# Fitting a nanobody to a KTSC domain

How can a binder cover greasy, aromatic side chains while also supplying partners for the polar backbone and charged groups beside them? That is the problem posed by this site on a KTSC domain-containing protein from the Bacteroidota/Chlorobiota group. All structures and outcomes here are computed, not measured.

Target sequence: MDLKWQEIGFDSDNIERIAHDGQKLYVEFKKTGKGYYYEDVSYEIFVRIMNKEVYSKSEGKPSFGATFNMLVIKSGFIGEQYR

Starting nanobody: QVQLVESGGGLVQPGGSLRLSCAASGFTFEEARGYVMGWFRQAPGQGLEAVAAINYDGTRRYYADSVKGRFTISRDNSKNTLYLQMNSLRAEDTAVYYCAASAWGVVHSEDLVAYWGQGTLVTVSS

Folding the sequences together gives this model.
């Protein structure tokens, strides 16, 4: 099925776009163009990332990167390459 | 400076077992929460293959299909040490095994490995 991608733009130095298929979070990186999925990341987490719920001290504002790091990376989800 | 040091490799007969260890120093496990720890291997003349991986609290693990049911990854956070128990070894398991800390919580991607060990040779031969 085609994923409904959200383009992140200037909100992230590292991430080009993300999507959610109801079971997995999909992420494509800017630098390499490679894509990964994280199993069992809930749709609620995806929405919270898009809402930039976590504040970044270094940016001085709510941040996509800080939210992604807190809710996905530091929560222990494992990403697998799909492309 | 972060260092990963493997040990436990050697020569073993088919059907045998080995336990690899990887001692980590230079970062605490709180700093390591952003990494997936794991093992890659490289057989002679082959590319790198991701073998197994484990997240920081051990609640999520990955295994390559070629090793499922035979290999077990584990970690002891009090010792900053990662383990790979390898049972029912086969000739095709012969490789240099590398301990790795992968950024972004990903497996399969050597280009996202932040820290590599030096490698330990496992030879499975009659």
């Amino acid at each position: 099925m085609d994923l409904k991608w959200q383009e992140i733009g200037f909100d992230s130095d590292n991430i080009e776009r993300i999507a959610h298929d109801g079971q997995k979070l999909y992420v494509e990186f800017k630098k390499t163009g490679k894509g990964y999925y994280y199993e069992d990341v809930s749709y609620e987490i995806f929405v919270r990332i898009m809402n930039k719920e976590v504040y970044s001290k270094s940016e001085g504002k709510p941040s996509f990167g800080a939210t992604f790091n807190m809710l996905v990376i530091k929560s222990g989800f494992i990403g697998e390459q799909y492309r | 400076q972060v260092q990963l040091v493997e040990s436990g490799g050697g020569l073993v007969q088919p059907g045998g077992s080995l336990r690899l260890s990887c001692a980590a120093s230079g970062f605490t496990f709180e700093e390591a929460r952003g990494y997936v720890m794991g093992w890659f291997r490289q057989a002679p003349g082959q590319g790198l293959e991701a073998v197994a991986a484990i997240n920081y609290d051990g609640t999520r693990r990955y295994y390559a299909d070629s090793v499922k049911g035979r290999f077990t990854i584990s970690r002891d956070n009090s010792k900053n040490t990662l383990y790979l128990q390898m049972n029912s070894l086969r000739a095709e398991d012969t490789a240099v095994y590398y301990c790795a800390a992968s950024a972004w919580g990903v497996v399969h991607s050597e280009d996202l490995v932040a820290y590599w060990g030096q490698g330990t040779l496992v030879t499975v031969s009659s």

Numbering runs sequentially along each chain, without an antibody scheme, and residues belong to the binder unless marked as the target's. Of the nanobody's binding loops, CDR3 makes most of the starting contacts, with help from CDR1 and CDR2. Each variant is built on the best design so far and compared with it, and mutations are carried forward only where stated.

## 1. N55Y

Asn55 in CDR2 hydrogen-bonds to the backbone of target Gly76 and touches target Ile78. What happens with tyrosine here?

Result: The variant ranks far worse, and no reliable complex is predicted. The large ring probably cannot reproduce the short amide's bond.

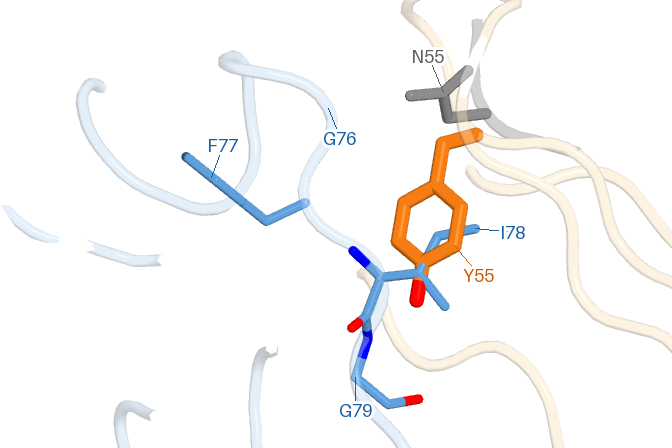
N55Y beside target Gly76 to Gly79, with the old side chain gray, the new one orange and target residues blue. Here and below, any dashes link polar atoms that lie close in one sampled model; a bond that most other predictions lack is treated as absent in the text.

## 2. Y62F

Tyr62 in CDR2 grazes target Glu80. Does removing its hydroxyl matter?

Result: The ranking hardly moves. Phenylalanine makes no consistent contact, suggesting that the hydroxyl contributes little.

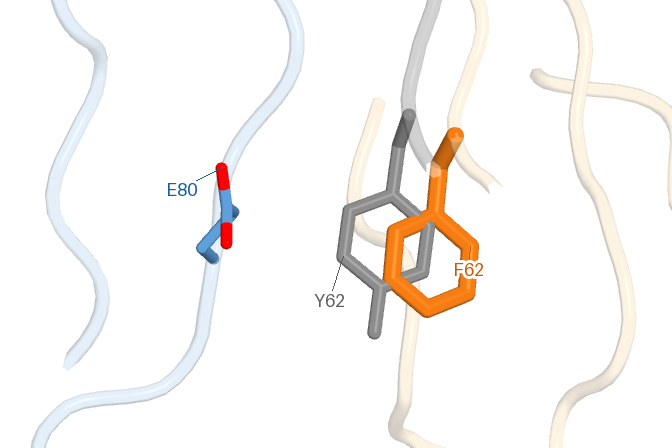
Y62F near target Glu80.

## 3. V106L and D111M

In CDR3, Val106 rests against target Tyr36 and Gly79, while Asp111 forms a salt bridge with target Lys34. How do leucine and methionine fare?

Result: The pair ranks far worse, with no dependable placement on the target. Methionine cannot form the salt bridge and leucine may fit poorly, but their effects cannot be separated.

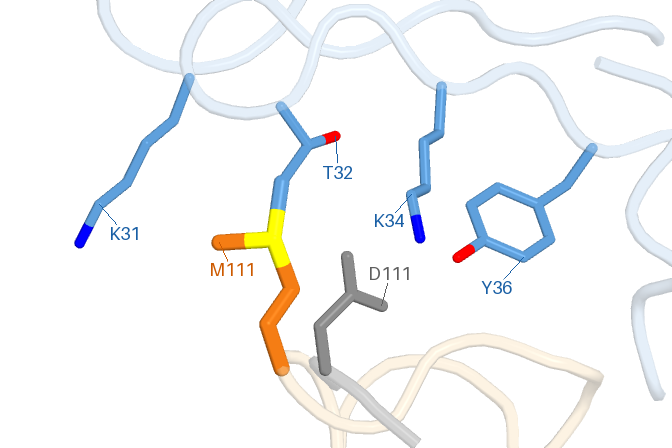
D111M near target Lys31, Thr32, Lys34 and Tyr36.

## 4. V107Y and S109L

Val107 in CDR3 pairs backbone to backbone with target Gly79 and touches target Glu80. Nearby, Ser109 hydrogen-bonds to target Tyr36 and Gln81. What do larger side chains do?

Result: This design ranks far worse, and its binding mode is uncertain. Leucine lacks serine's hydroxyl, and either mutation might crowd the loop.

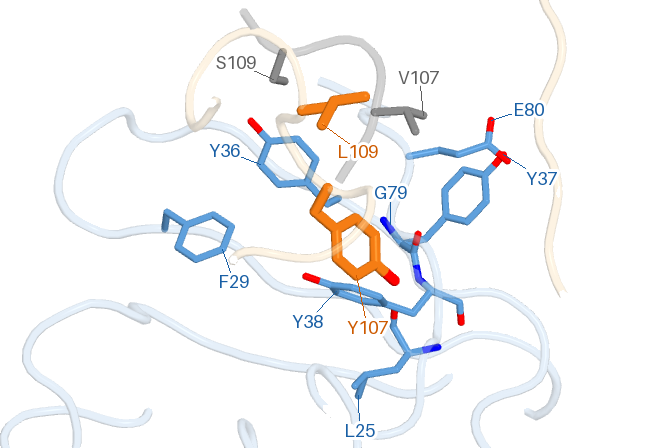
V107Y and S109L with target residues including Tyr36, Gly79 and Glu80.

## 5. R33K

Arg33 in CDR1 lies against target Lys74 and hydrogen-bonds to its backbone. How does lysine compare?

Result: It ranks about the same. Lys33 only brushes target Ile73 and Lys74, while Trp104 trades contact with target Ile73 for target Ile15. The arginine's hydrogen bond appears dispensable.

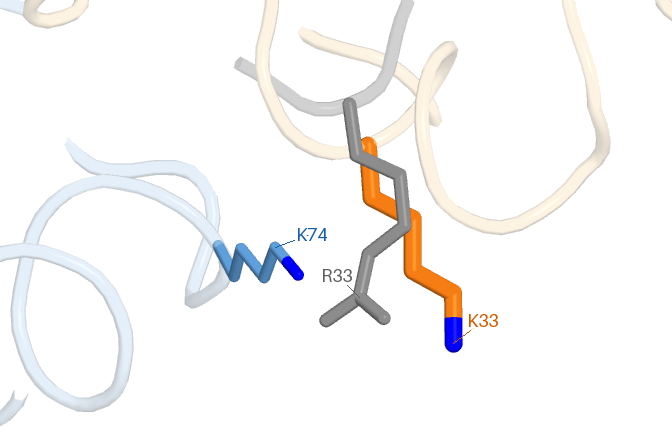
R33K beside target Lys74.

## 6. R61K and V106I

Arg61 in CDR2 skims target Ile78, and Val106 contacts target Tyr36 and Gly79. What follows from two conservative mutations?

Result: The variant ranks far better, and both mutations are carried forward. Lys61 stays peripheral, Ile106 adds contacts with target Phe29 and Tyr38, and Trp104 reaches target Ile15. Isoleucine's extra carbon plausibly fills space among the aromatic rings, although neither mutation is tested alone.

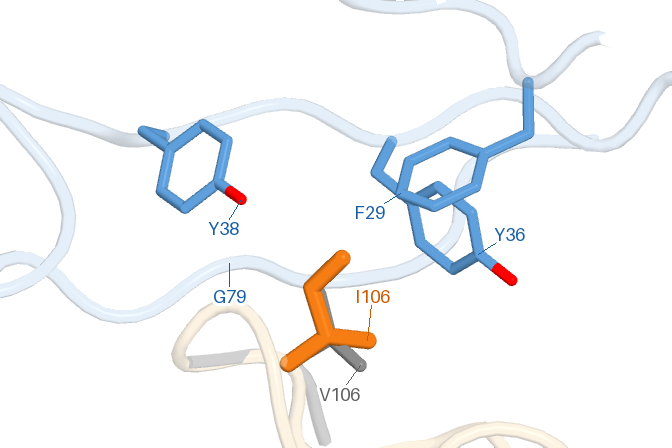
V106I among target Phe29, Tyr36, Tyr38 and Gly79.

## 7. R33F

Arg33 still hydrogen-bonds to the backbone of target Lys74. What if an aromatic ring takes its place?

Result: The design ranks worse. Phe33 scarcely meets target Ile73 and Lys74, and Tyr56 in CDR2 loses contact with target Gly76. Since lysine gives up the same bond without penalty, this position may prefer a flexible, polar side chain.

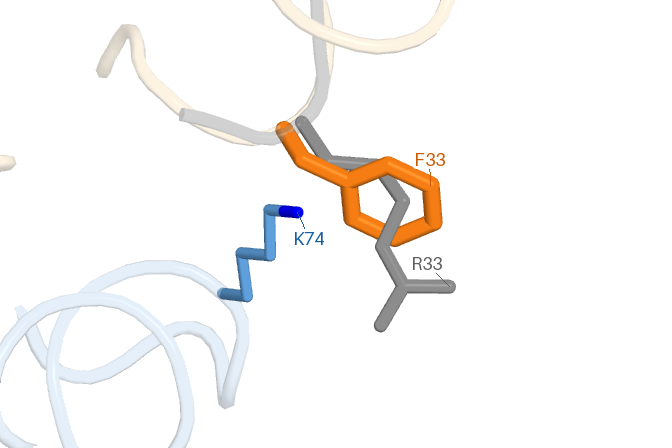
R33F beside target Lys74.

## 8. R33E and G105K

Arg33 bonds to the backbone of target Lys74, and Gly105 in CDR3 shares a backbone hydrogen bond with target Gly79. What comes of reversing one charge and adding another?

Result: Together they rank far worse, leaving no credible complex. A long lysine might disrupt the backbone pairing, or glutamate might suit nearby carbonyl oxygens poorly.

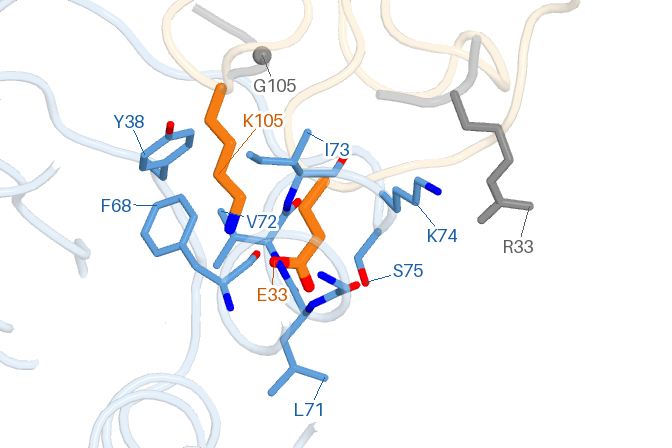
G105K and R33E with target residues including Tyr38, Phe68, Ile73 and Lys74.

## 9. W104L and I106Y

Trp104 in CDR3 contacts target Asn14, Ile15, Phe29, Phe68 and Ile73, and its backbone bonds to target Tyr38. Ile106 meets target Phe29, Tyr36, Tyr38 and Gly79. Can the aromatic and aliphatic roles be swapped?

Result: The swap ranks far worse and yields no trustworthy pose. Leucine may leave a gap, tyrosine may overfill its space, or both.

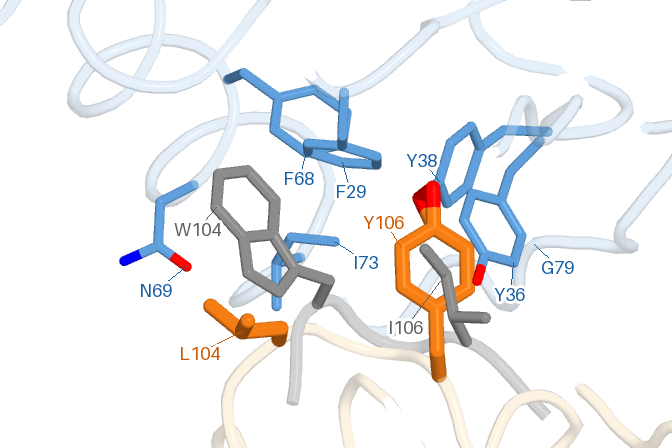
W104L and I106Y with target residues including Phe29, Tyr36, Tyr38 and Phe68.

## 10. Y62F

In the best design so far, Tyr62 now rests against target Glu80. Does its hydroxyl matter in this setting?

Result: Again the ranking is essentially unchanged. Phe62 keeps that contact, though Tyr56 parts from target Gly76. The ring alone seems sufficient.

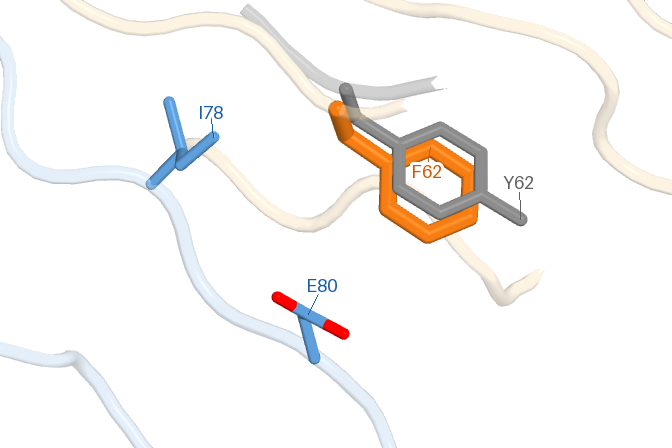
Y62F near target Ile78 and Glu80.

## 11. S109T

Ser109 sits against target Tyr36 and hydrogen-bonds to both it and target Gln81. What does an added methyl group do?

Result: Threonine ranks far worse, with no convincing docked arrangement. Because the hydroxyl survives, the likely problem is bulk or branching close to the backbone, which also fits the leucine in variant 4.

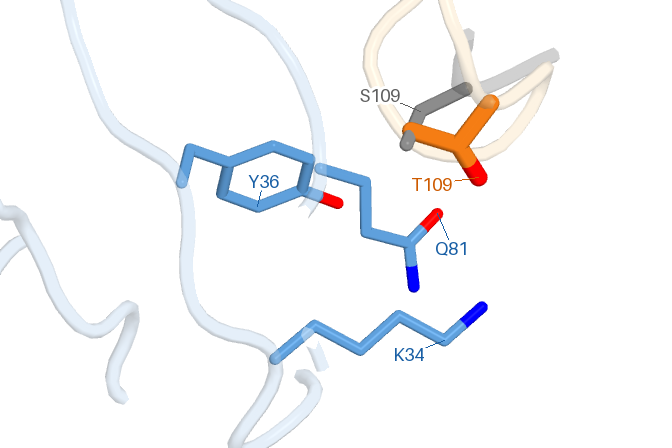
S109T near target Lys34, Tyr36 and Gln81.

## 12. G105N

Gly105 bonds to target Gly79 through the backbone alone. What happens when it acquires an amide side chain?

Result: The variant ranks better, so G105N is kept. Asn105 preserves the pairing and adds hydrogen bonds to the backbone of target Ile73 and Phe77, which probably explains the gain. Elsewhere, Leu112 reaches target Thr32, while Tyr56 loses target Gly76, Trp104 loses target Ile15, and Ser109 loses its bond to target Tyr36.

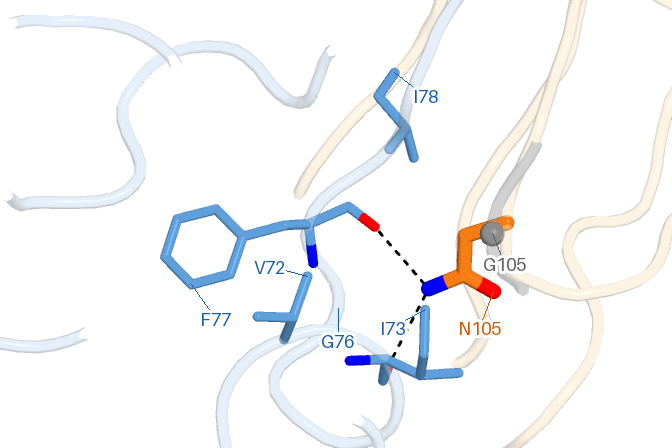
G105N with target residues including Ile73, Gly76 and Phe77.

## 13. K61T

Lys61 makes only glancing contact with target Ile78. How does a short, neutral threonine compare?

Result: The two designs rank about level. Thr61 is equally marginal, and Asn105 settles against target Ile73. A positive charge at position 61 seems unnecessary.

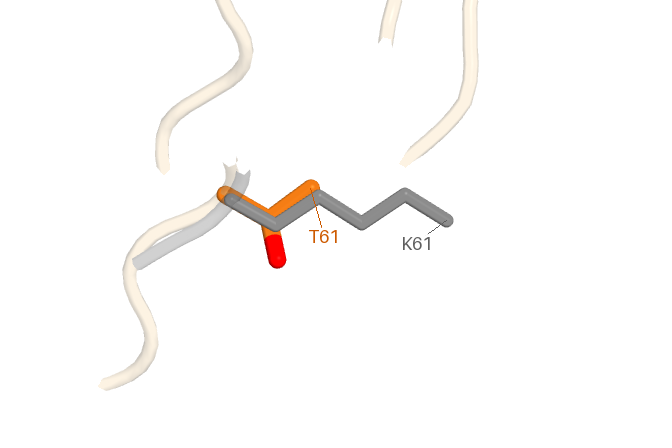
K61T, with no target residue close enough to be drawn.

## 14. N55T

Asn55 hydrogen-bonds to the backbone of target Gly76. Can another small polar residue do that job?

Result: Threonine ranks far worse, and the nanobody cannot be placed with confidence. Taken with variant 1, this suggests that the amide's reach and geometry matter more than polarity alone.

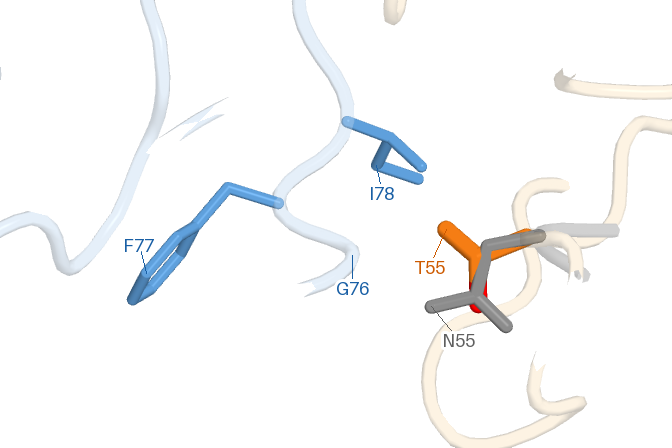
N55T beside target Gly76, Phe77 and Ile78.

## 15. N105G and L112S

Asn105 bonds to the backbone of target Ile73, Phe77 and Gly79, while Leu112 in CDR3 covers target Phe29, Thr32 and Tyr36. What if both shrink?

Result: The combination ranks far worse. Gly105 retains only the backbone pairing, and Ser112 has no lasting contact. Ile106 also loses target Tyr38 and Gly79, and Ser109 loses its bond to target Gln81. The drop exceeds the gain in variant 12, suggesting that losing leucine's nonpolar cover adds to the cost.

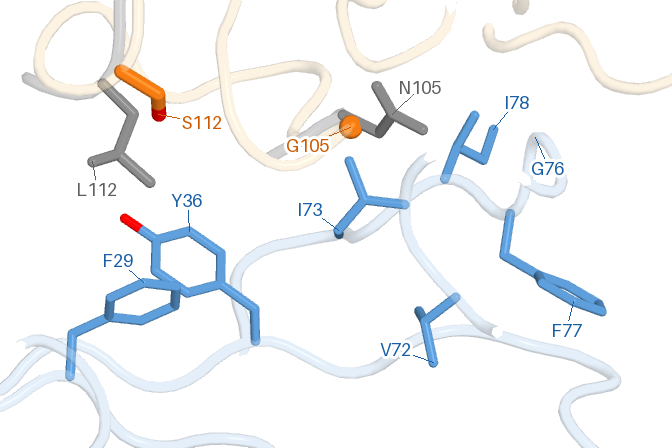
N105G and L112S with target residues including Phe29, Tyr36, Ile73 and Phe77.

## 16. W104S

Trp104 lies against target Asn14, Phe29 and Ile73, with its backbone bonded to target Tyr38. How does serine fare?

Result: It ranks far worse, and no reliable pose emerges. Serine could still offer the backbone bond, so the loss of tryptophan's broad ring surface is the likely cause.

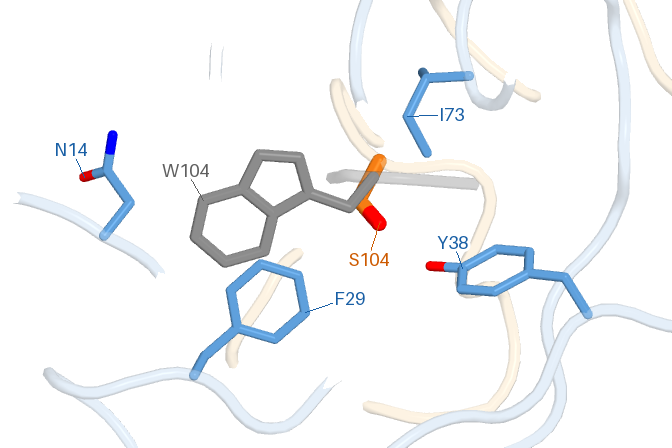
W104S among target Asn14, Phe29, Tyr38 and Ile73.

## 17. H108N

His108 in CDR3 lightly touches target Glu80 and Gln81. What changes when an amide replaces its ring?

Result: The design ranks better, and H108N is carried forward. Asn108 nestles against target Glu80 and hydrogen-bonds to the backbone of target Gln81. Tyr62 gains contact with target Glu80 as Val107 loses it. The new bond plausibly secures this stretch of the loop.

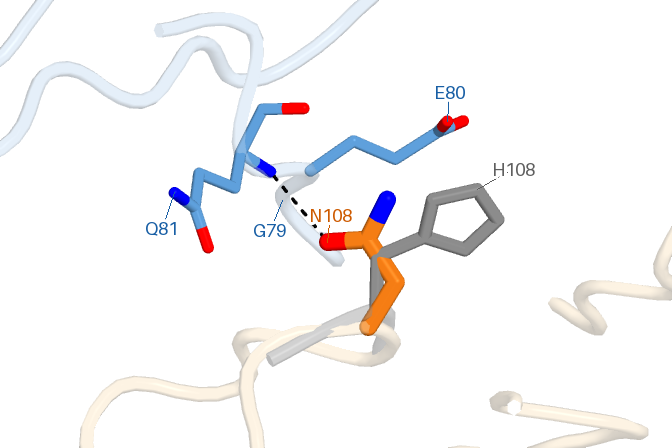
H108N beside target Gly79, Glu80 and Gln81.

## 18. G34I

Gly34 in CDR1 is just within reach of target Ile73 and Lys74. What does a branched, nonpolar side chain do here?

Result: The ranking stays about the same. Ile34 leans on target Lys74, but Arg33 loses its hydrogen bond there. The changes may cancel, or both may matter little.

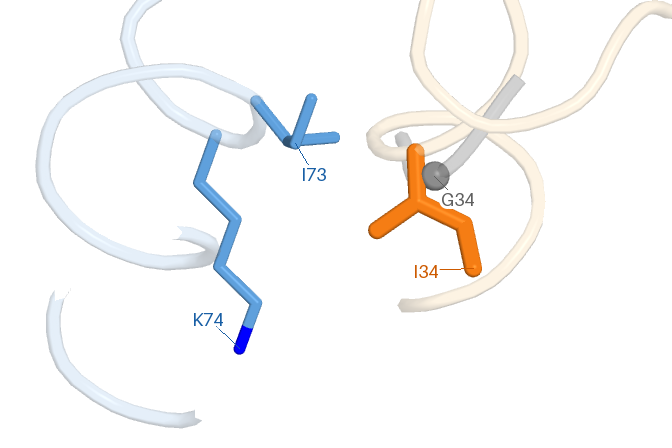
G34I near target Ile73 and Lys74.

## What this target wants from a binder

The best design overall is variant 17, which carries R61K, G105N, V106I and H108N. It ranks far better than the start, and its interface is predicted with confidence.

Final nanobody: QVQLVESGGGLVQPGGSLRLSCAASGFTFEEARGYVMGWFRQAPGQGLEAVAAINYDGTRKYYADSVKGRFTISRDNSKNTLYLQMNSLRAEDTAVYYCAASAWNIVNSEDLVAYWGQGTLVTVSS

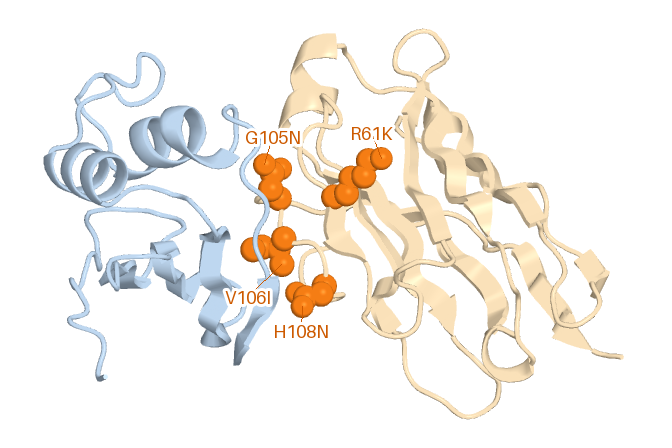
The final complex, with the target pale blue, the binder pale orange and side chains that differ from the start as orange spheres.

The predictions favor a CDR3 that covers the target's aromatic patch with well-fitted nonpolar groups: a broad tryptophan at 104, isoleucine at 106 and leucine at 112. They also favor short amides facing the target's backbone, with asparagine at 55, 105 and 108 bonding along the stretch from target Ile73 to Gln81.

The modelled interface further relies on backbone pairing of positions 105 and 107 with target Gly79, and on a small serine at 109. Salt bridges join Arg60 to target Asp40 and Asp111 to target Lys34, though neither is tested alone. Positions 34, 61 and 62 tolerate the mutations tried, and position 33 accepts arginine or lysine.

The predictions argue against shrinking Trp104, replacing Asn55, enlarging Ser109 or placing phenylalanine at 33. Leucine or tyrosine at 106, lysine at 105, tyrosine at 107 and serine at 112 also deserve caution, although that evidence comes only from paired mutations.